The site on this HTH crp-type domain-containing protein from Limosilactobacillus gastricus posed a problem of mixed chemistry. Its long helical surface was rich in leucine and isoleucine but interrupted by glutamine, glutamate and lysine, so a binder had to cover greasy patches while accommodating the polar groups between them.

Target sequence: MINATLFIIQIMEIILIGQEKALEQLSTGINRLKHADQMLDDLLPLPVGLSDRQRNIVVGMREIVRYLYQQAVFCYSLNAITDQDLAKVLGTTRYRLDQQMSHLEAQGIIKLMQEKPKIHQLTNDAYLKLD

Starting minibinder, 67 residues: NLSALEFAERQLKILSTQLRITKEIIKILKSSDSEIDEEEIEKLYSLFDELKDTFNEFKELSEKYLV

Computed backbone of the complex, before any changes:
């Protein structure tokens, strides 16, 4: 009787340790994403006085950077996202994504990691500025 | 489709509920010394049933995020 209860308590305490660790990691990840959104204003400021077209390019660039940072923080996939799949996720054309990627690459914010299929990642410098 | 942040925030709520329930179960088991009475047994069944509901909630959330 007492041995069975003590065994159940031990199992539940192991589960609790796991729950506490998972809660801490998840809470930290959420806070990192929220902080990164604030830092994005410094890395890719929305232009004032530019055309709607030029503003939309920067908005798209910010969406790419936000998504790549979210992937790095939560590690939901072992494989990096391809440019094709990223365009689908962001609801944009591959043509517009390529333009936005070119701008980000020119600014040193992303780097090409694989050509076929195309995969980009944040540069270490950009990651550290968001983190 | 949920964003990664929305998914994570909902996961946090579910996990927080699970942690509360787990702590309550442990508290009852530790406070019962040598014998658990019928009221405590009914409370434990209720807590385990509530815990089961949180796993079903997580399953439903995961299905929305992946699709």
């Amino acid at each position: 009787m007492i041995n069975a209860t003590l065994f159940i308590i031990q199992i539940m305490e192991i589960i609790l340790i796991g729950q506490e660790k998972a809660l801490e990691q998840l809470s930290t990840g959420i806070n990192r994403l929220k902080h990164a959104d604030q830092m994005l204003d410094d890395l890719l400021p929305l232009p004032v006085g530019l055309s709607d077209r030029q503003r939309n390019i920067v908005v798209g660039m910010r969406e790419i950077v936000r998504y790549l940072y979210q992937q790095a923080v939560f590690c939901y996939s072992l494989n990096a996202i391809t440019d094709q799949d990223l365009a689908k996720v962001l609801g944009t054309t591959r043509y517009r994504l390529d333009q936005q990627m070119s701008h980000l690459e020119a600014q040193g914010i992303i780097k090409l990691m694989q050509e076929k299929p195309k995969i980009h990642q944040l540069t270490n410098d950009a990651y550290l500025k968001l983190d | 489709n949920l964003s990664a942040l929305e998914f994570a925030e909902r996961q946090l709520k579910i996990l927080s509920t699970q942690l509360r329930i787990t702590k309550e179960i442990i508290k009852i088991l530790k406070s019962s010394d040598s014998e658990i009475d019928e009221e405590e047994i009914e409370k434990l069944y209720s807590l385990f049933d509530e815990l089961k509901d949180t796993f079903n909630e997580f399953k439903e959330l995961s299905e929305k995020y992946l699709v």

All structures and binding effects here were estimated by modeling, and none was tested experimentally.

The binder laid its first helix along the site, from A4 beside target Q70 to K30 beside target I9 and E13. Each candidate was built on, and compared with, the incumbent, the best design up to that point. Swaps always refer to binder residues.

With A4->L/L12->F, predicted affinity fell sharply. Binder A4 had rested on target Q70, and L12 on target L23, L26, S27 and I30. The candidate had no reliable modeled pose, so its contacts could not explain the loss or assign it to either swap.

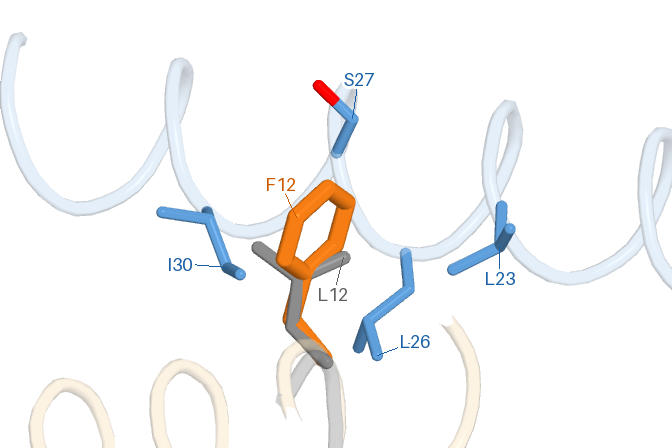
L12->F near target L23, L26, S27 and I30, with the old side chain in gray, the new one in orange and target residues in blue. Here and below, any dashes link polar atoms that lie close in one sampled model; the text goes by what most predictions agree on, which may be fewer bonds.

Q11->Y/I26->R was expected to reduce affinity. Binder Y11 settled against target L26, which glutamine had only grazed. R26 formed a salt bridge to target E13 and still reached L16, but gave up isoleucine's contact with target M12. Binder L19 and K23 also left target L16, so the new charge pair may have been poor compensation for lost nonpolar packing.

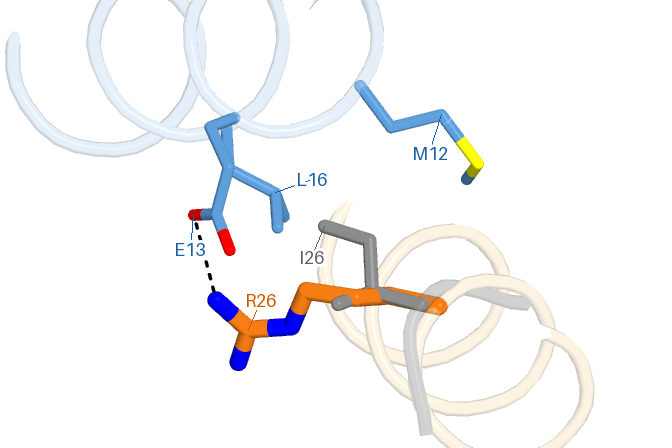
I26->R beside target M12, E13 and L16.

The L5->H/L15->V candidate was expected to be a much weaker binder. The more polar H5 kept target L33 but lost I30, while the shorter V15 traded target A22 for L26. The salt bridge from binder E9 to target K34 also disappeared. Either swap could have loosened the fit.

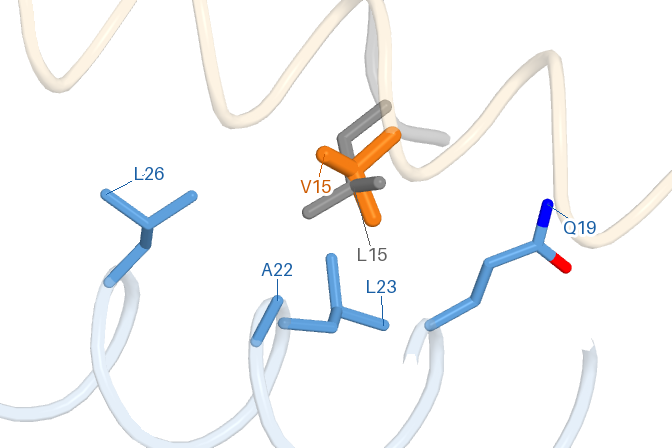
L15->V among target Q19, A22, L23 and L26.

A8->T/L12->Y left predicted affinity about level. Binder Y12 covered the same target residues as leucine, L23, L26, S27 and I30, showing that a ring could fit there. T8 held target I30 but lost F74. The starting design remained the incumbent.

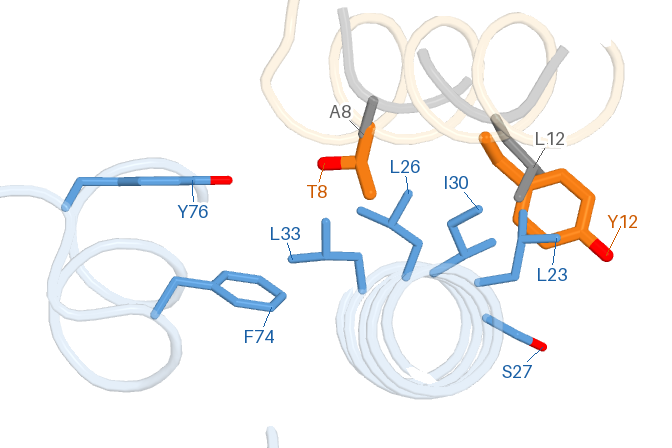
A8->T/L12->Y with target L23, L26, S27, I30 and F74.

Little change in affinity was expected from A8->K/D37->S. Binder K8 retained target I30 and F74 and added L26, plausibly using the hydrocarbon part of its long side chain. Loop position 37 had no lasting target contact as either residue. Neither swap was kept.

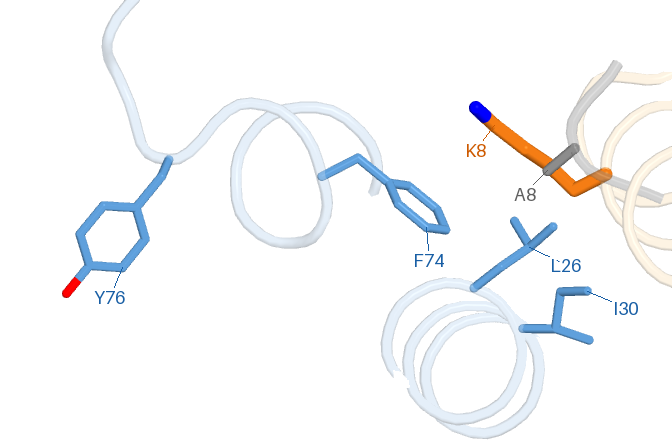
A8->K near target L26, I30, F74 and Y76.

For L12->Y/I36->F, predicted affinity rose. Binder Y12 again preserved leucine's contacts, and F36 brought a previously unengaged loop position against target T5. Binder T22 also gained target M12. Since tyrosine had brought no net gain alongside A8->T, the loop contact was a plausible contributor, though it was never tested alone. This candidate became the incumbent.

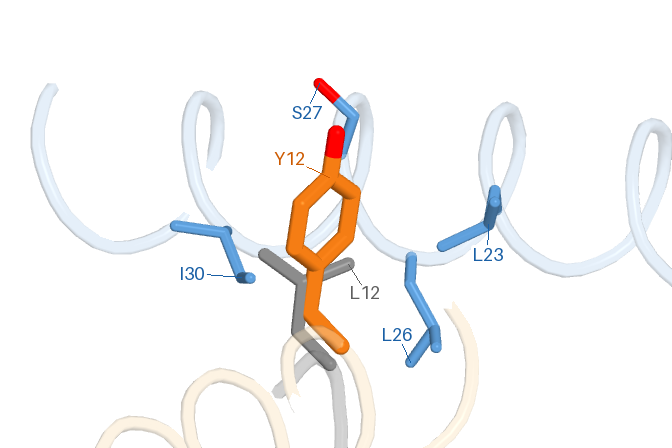
L12->Y against target L23, L26, S27 and I30.

L15->I/K30->L was expected to reduce affinity greatly. The pose shifted, and binder I15 kept only target Q19, losing A22 and L23. Binder K30 had lain along target I9 and paired with E13, whereas L30 held neither. Removing that charge pair may have unsettled the helix, although the isoleucine could have contributed.

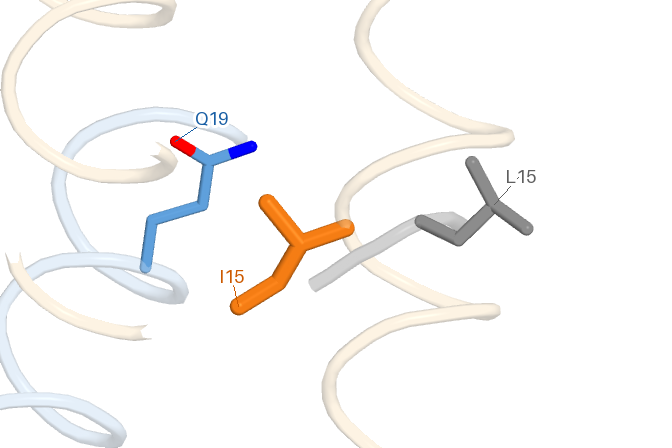
L15->I near target Q19, with the old binder overlaid on the new pose.

A weaker binder was expected from Y12->F/K30->Y. Binder F12 touched the same target residues as tyrosine despite lacking the hydroxyl. Y30 stayed on target I9 but replaced the salt bridge to E13 with a hydrogen bond. That lost charge was the more visible cost, though an effect at position 12 could not be excluded.

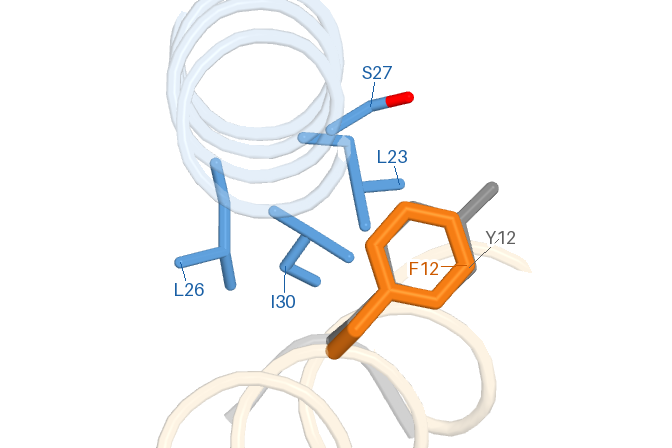
Y12->F beside target L23, L26, S27 and I30.

Predicted affinity fell with S16->D/Q18->I. Binder D16 pressed against target L23, which serine had merely brushed, placing a carboxylate beside a nonpolar side chain. I18, like glutamine, hardly reached target Q19. Neighboring binder L15 lost target Q19 and A22, suggesting disturbed packing in the middle of the helix.

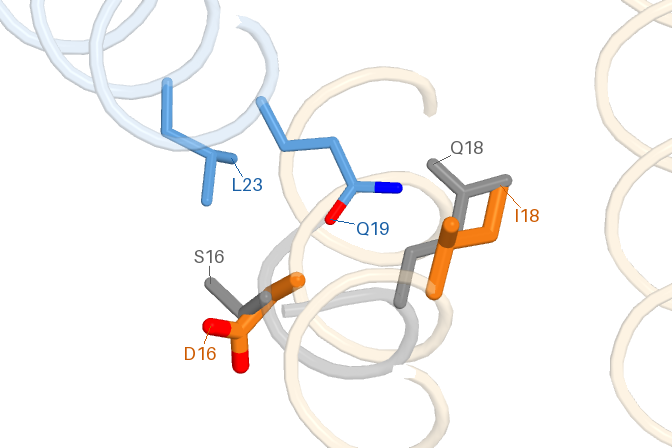
S16->D/Q18->I near target Q19 and L23.

The Q18->R/L19->N candidate was expected to bind about as well as the incumbent. Binder R18 made fuller contact with target Q19. N19 lost leucine's contacts with target L16 and E20, kept L23 and hydrogen-bonded to Q19, while binder K23 gained a salt bridge to target E20. Polar gains may have offset the lost packing, and the incumbent stayed.

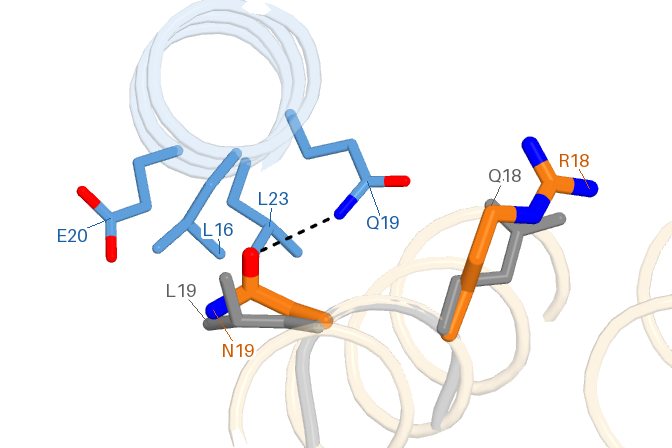
Q18->R/L19->N with target L16, Q19, E20 and L23.

L29->M/K30->W gave what was expected to be a weaker binder. Binder M29 exchanged target T5 for I8 while retaining I9. W30 also touched target I9, but offered E13 a neutral hydrogen bond in place of lysine's charge, a possible source of the loss. Binder T22 also lost target M12.

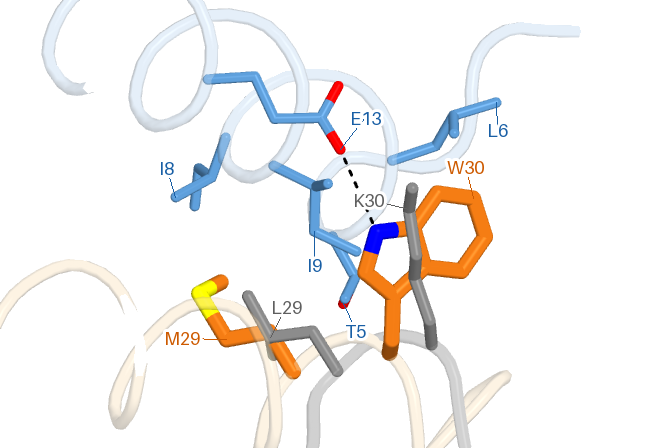
L29->M/K30->W near target T5, I8, I9 and E13.

Q18->N/K23->H lowered predicted affinity. The swapped residues' own contacts explained little: binder position 18 still only skimmed target Q19, and H23 lay on target L16 as lysine had. The losses appeared nearby, where binder L15 left target Q19 and binder L19 left target E20.

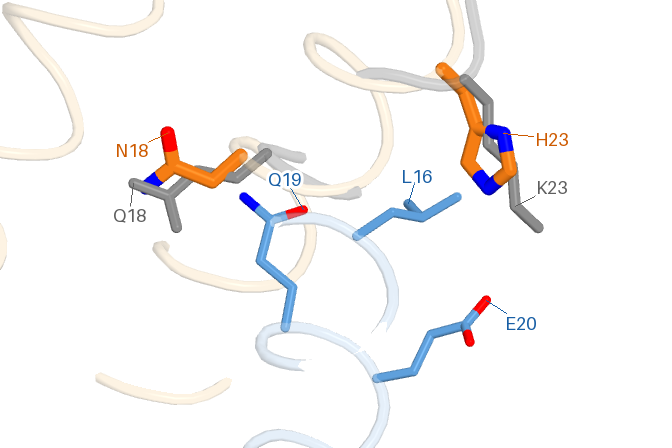
Q18->N/K23->H beside target L16, Q19 and E20.

After L19->I/K30->H, predicted affinity was essentially unchanged. Binder I19 kept target L16, E20 and L23 and added Q19. H30 retained target I9 and hydrogen-bonded to E13. The salt bridge there was gone, but one formed between binder K23 and target E20, perhaps compensating. The swaps were not carried forward.

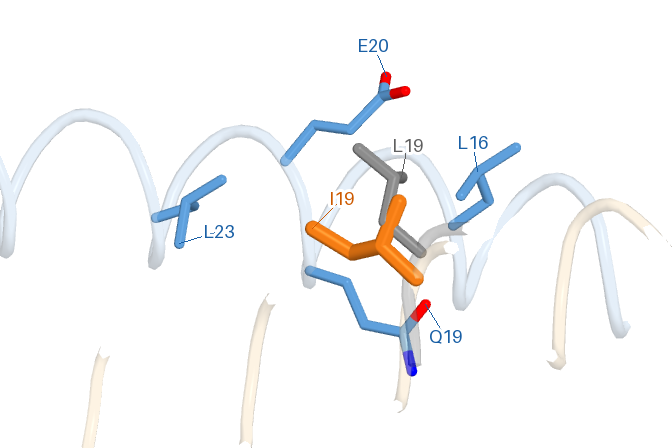
L19->I among target L16, Q19, E20 and L23.

A large drop in predicted affinity followed A8->P/L29->R. Binder P8 added target L33 to alanine's I30 and F74, but proline cannot donate a helical backbone hydrogen bond. Distortion would fit the departure of binder A4 from target Q70 and binder L5 from target I30. R29 kept target T5 and I9 but brought a charge to a largely nonpolar patch, another possible cost.

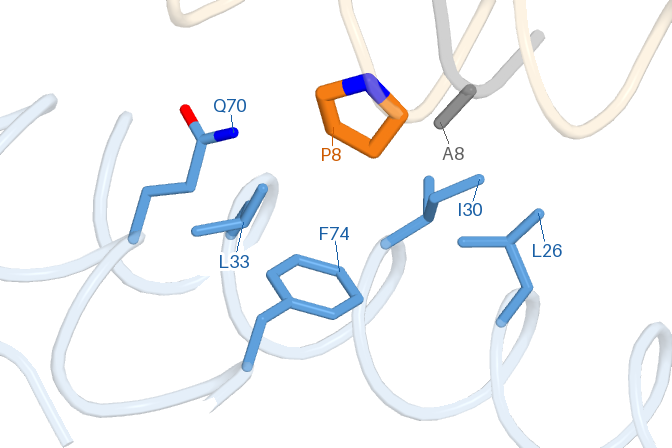
A8->P near target I30, L33, Q70 and F74.

L15->W/K30->Y was expected to weaken binding. The bulky binder W15 held target A22 and L23 and exchanged Q19 for L26. Y30 touched target I9 and E13, again with a hydrogen bond replacing the salt bridge. Both candidates containing Y30 thus lost ground, leaving tryptophan's own effect uncertain.

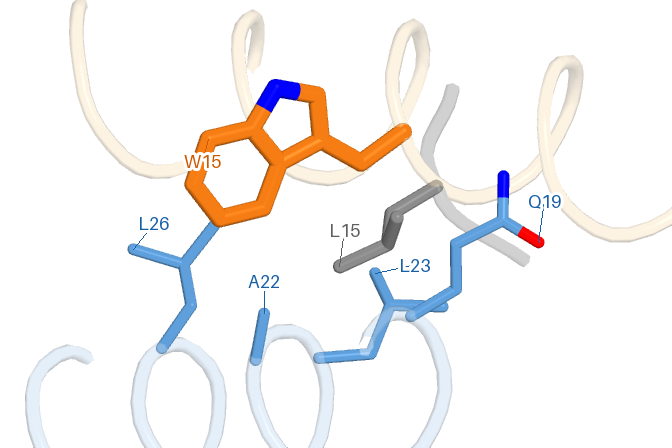
L15->W with target Q19, A22, L23 and L26.

L5->M/A8->E made no clear difference to predicted affinity. Binder E8 reached well beyond alanine, adding target L26, L33 and Y76 and hydrogen-bonding to Q70 and Y76. However, M5 lost target I30, and binder E9 lost both I30 and its salt bridge to target K34. The gains and losses may have canceled, and the incumbent stood.

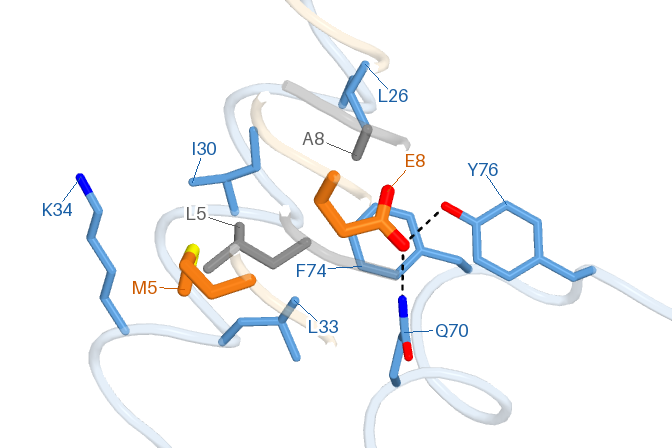
L5->M/A8->E among target I30, L33, K34, Q70, F74 and Y76.

A4->F/L19->R was expected to enhance affinity. Where alanine had reached only target Q70, binder F4 also covered L33 and F74, although binder A8 lost F74. R19 preserved leucine's contacts with target L16, E20 and L23 and added Q19. A ring plausibly suited the first patch, and a long chain with a polar tip the mixed second one, but their contributions were not separated. Both swaps entered the new incumbent.

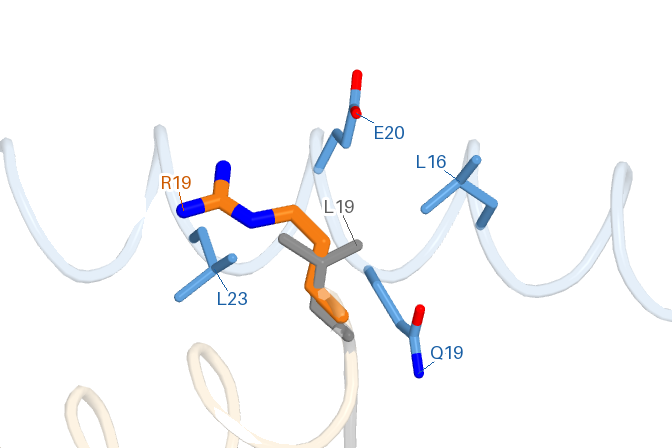
L19->R against target L16, Q19, E20 and L23.

With L15->I/Q18->D, predicted affinity held roughly steady. Binder I15 lost target A22 but kept Q19 and L23, and D18 stayed at the fringe of target Q19. Isoleucine was therefore tolerable in this setting, hinting that the earlier sharp fall with L15->I/K30->L owed more to position 30. Neither swap was adopted.

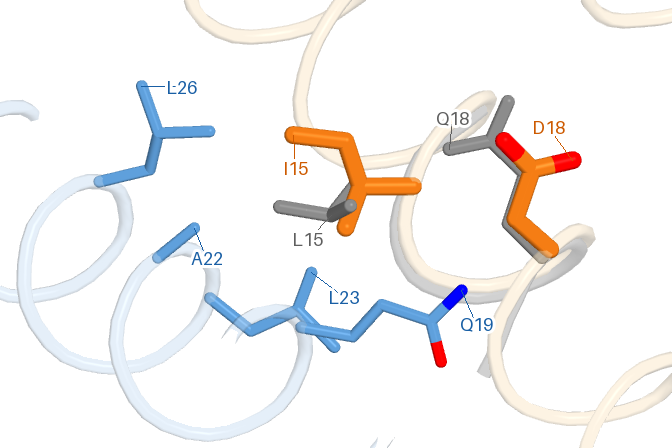
L15->I/Q18->D near target Q19, A22, L23 and L26.

The best design overall carried A4->F/L12->Y/L19->R/I36->F. It had a confidently modeled interface and was expected to be a much stronger binder than the start.

Final sequence: NLSFLEFAERQYKILSTQRRITKEIIKILKSSDSEFDEEEIEKLYSLFDELKDTFNEFKELSEKYLV

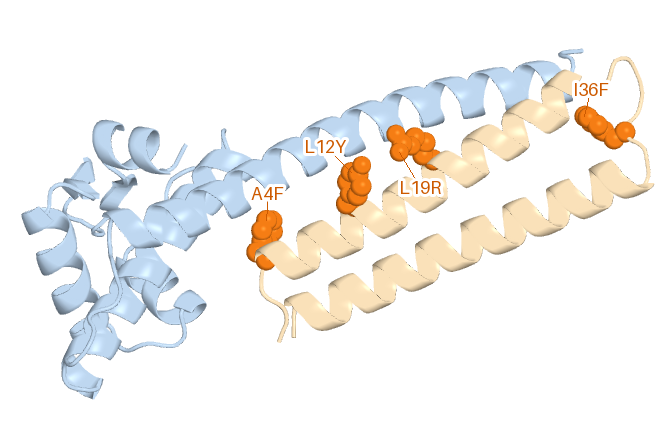
The whole final complex, with the target in pale blue, the binder in pale orange and side chains that differ from the start as orange spheres.

The predictions favored continuous packing along the binder's first helix, though paired swaps left every single-position preference an inference. At one end, they favored binder F4 over target L33, Q70 and F74, with L5 on target I30 and L33. In the middle, they favored Y12 and L15 around target L23, and R19 across target L16, Q19 and E20. Toward the other end, nonpolar binder I25, I26 and L29 covered target M12, L16, I8 and I9, while loop residue F36 reached target T5. Binder T22 hydrogen-bonded to target Q19, and binder E9, K23 and K30 paired with target K34, E20 and E13, respectively.

Binder positions 8 and 19 accepted varied side chains, and position 18 stayed peripheral. The predictions argued against proline at 8, charge at the nonpolar contacts of 16, 26 and 29, and histidine at 5. They also favored keeping leucine at 15 and lysine at 30, since no candidate that replaced either improved on its incumbent.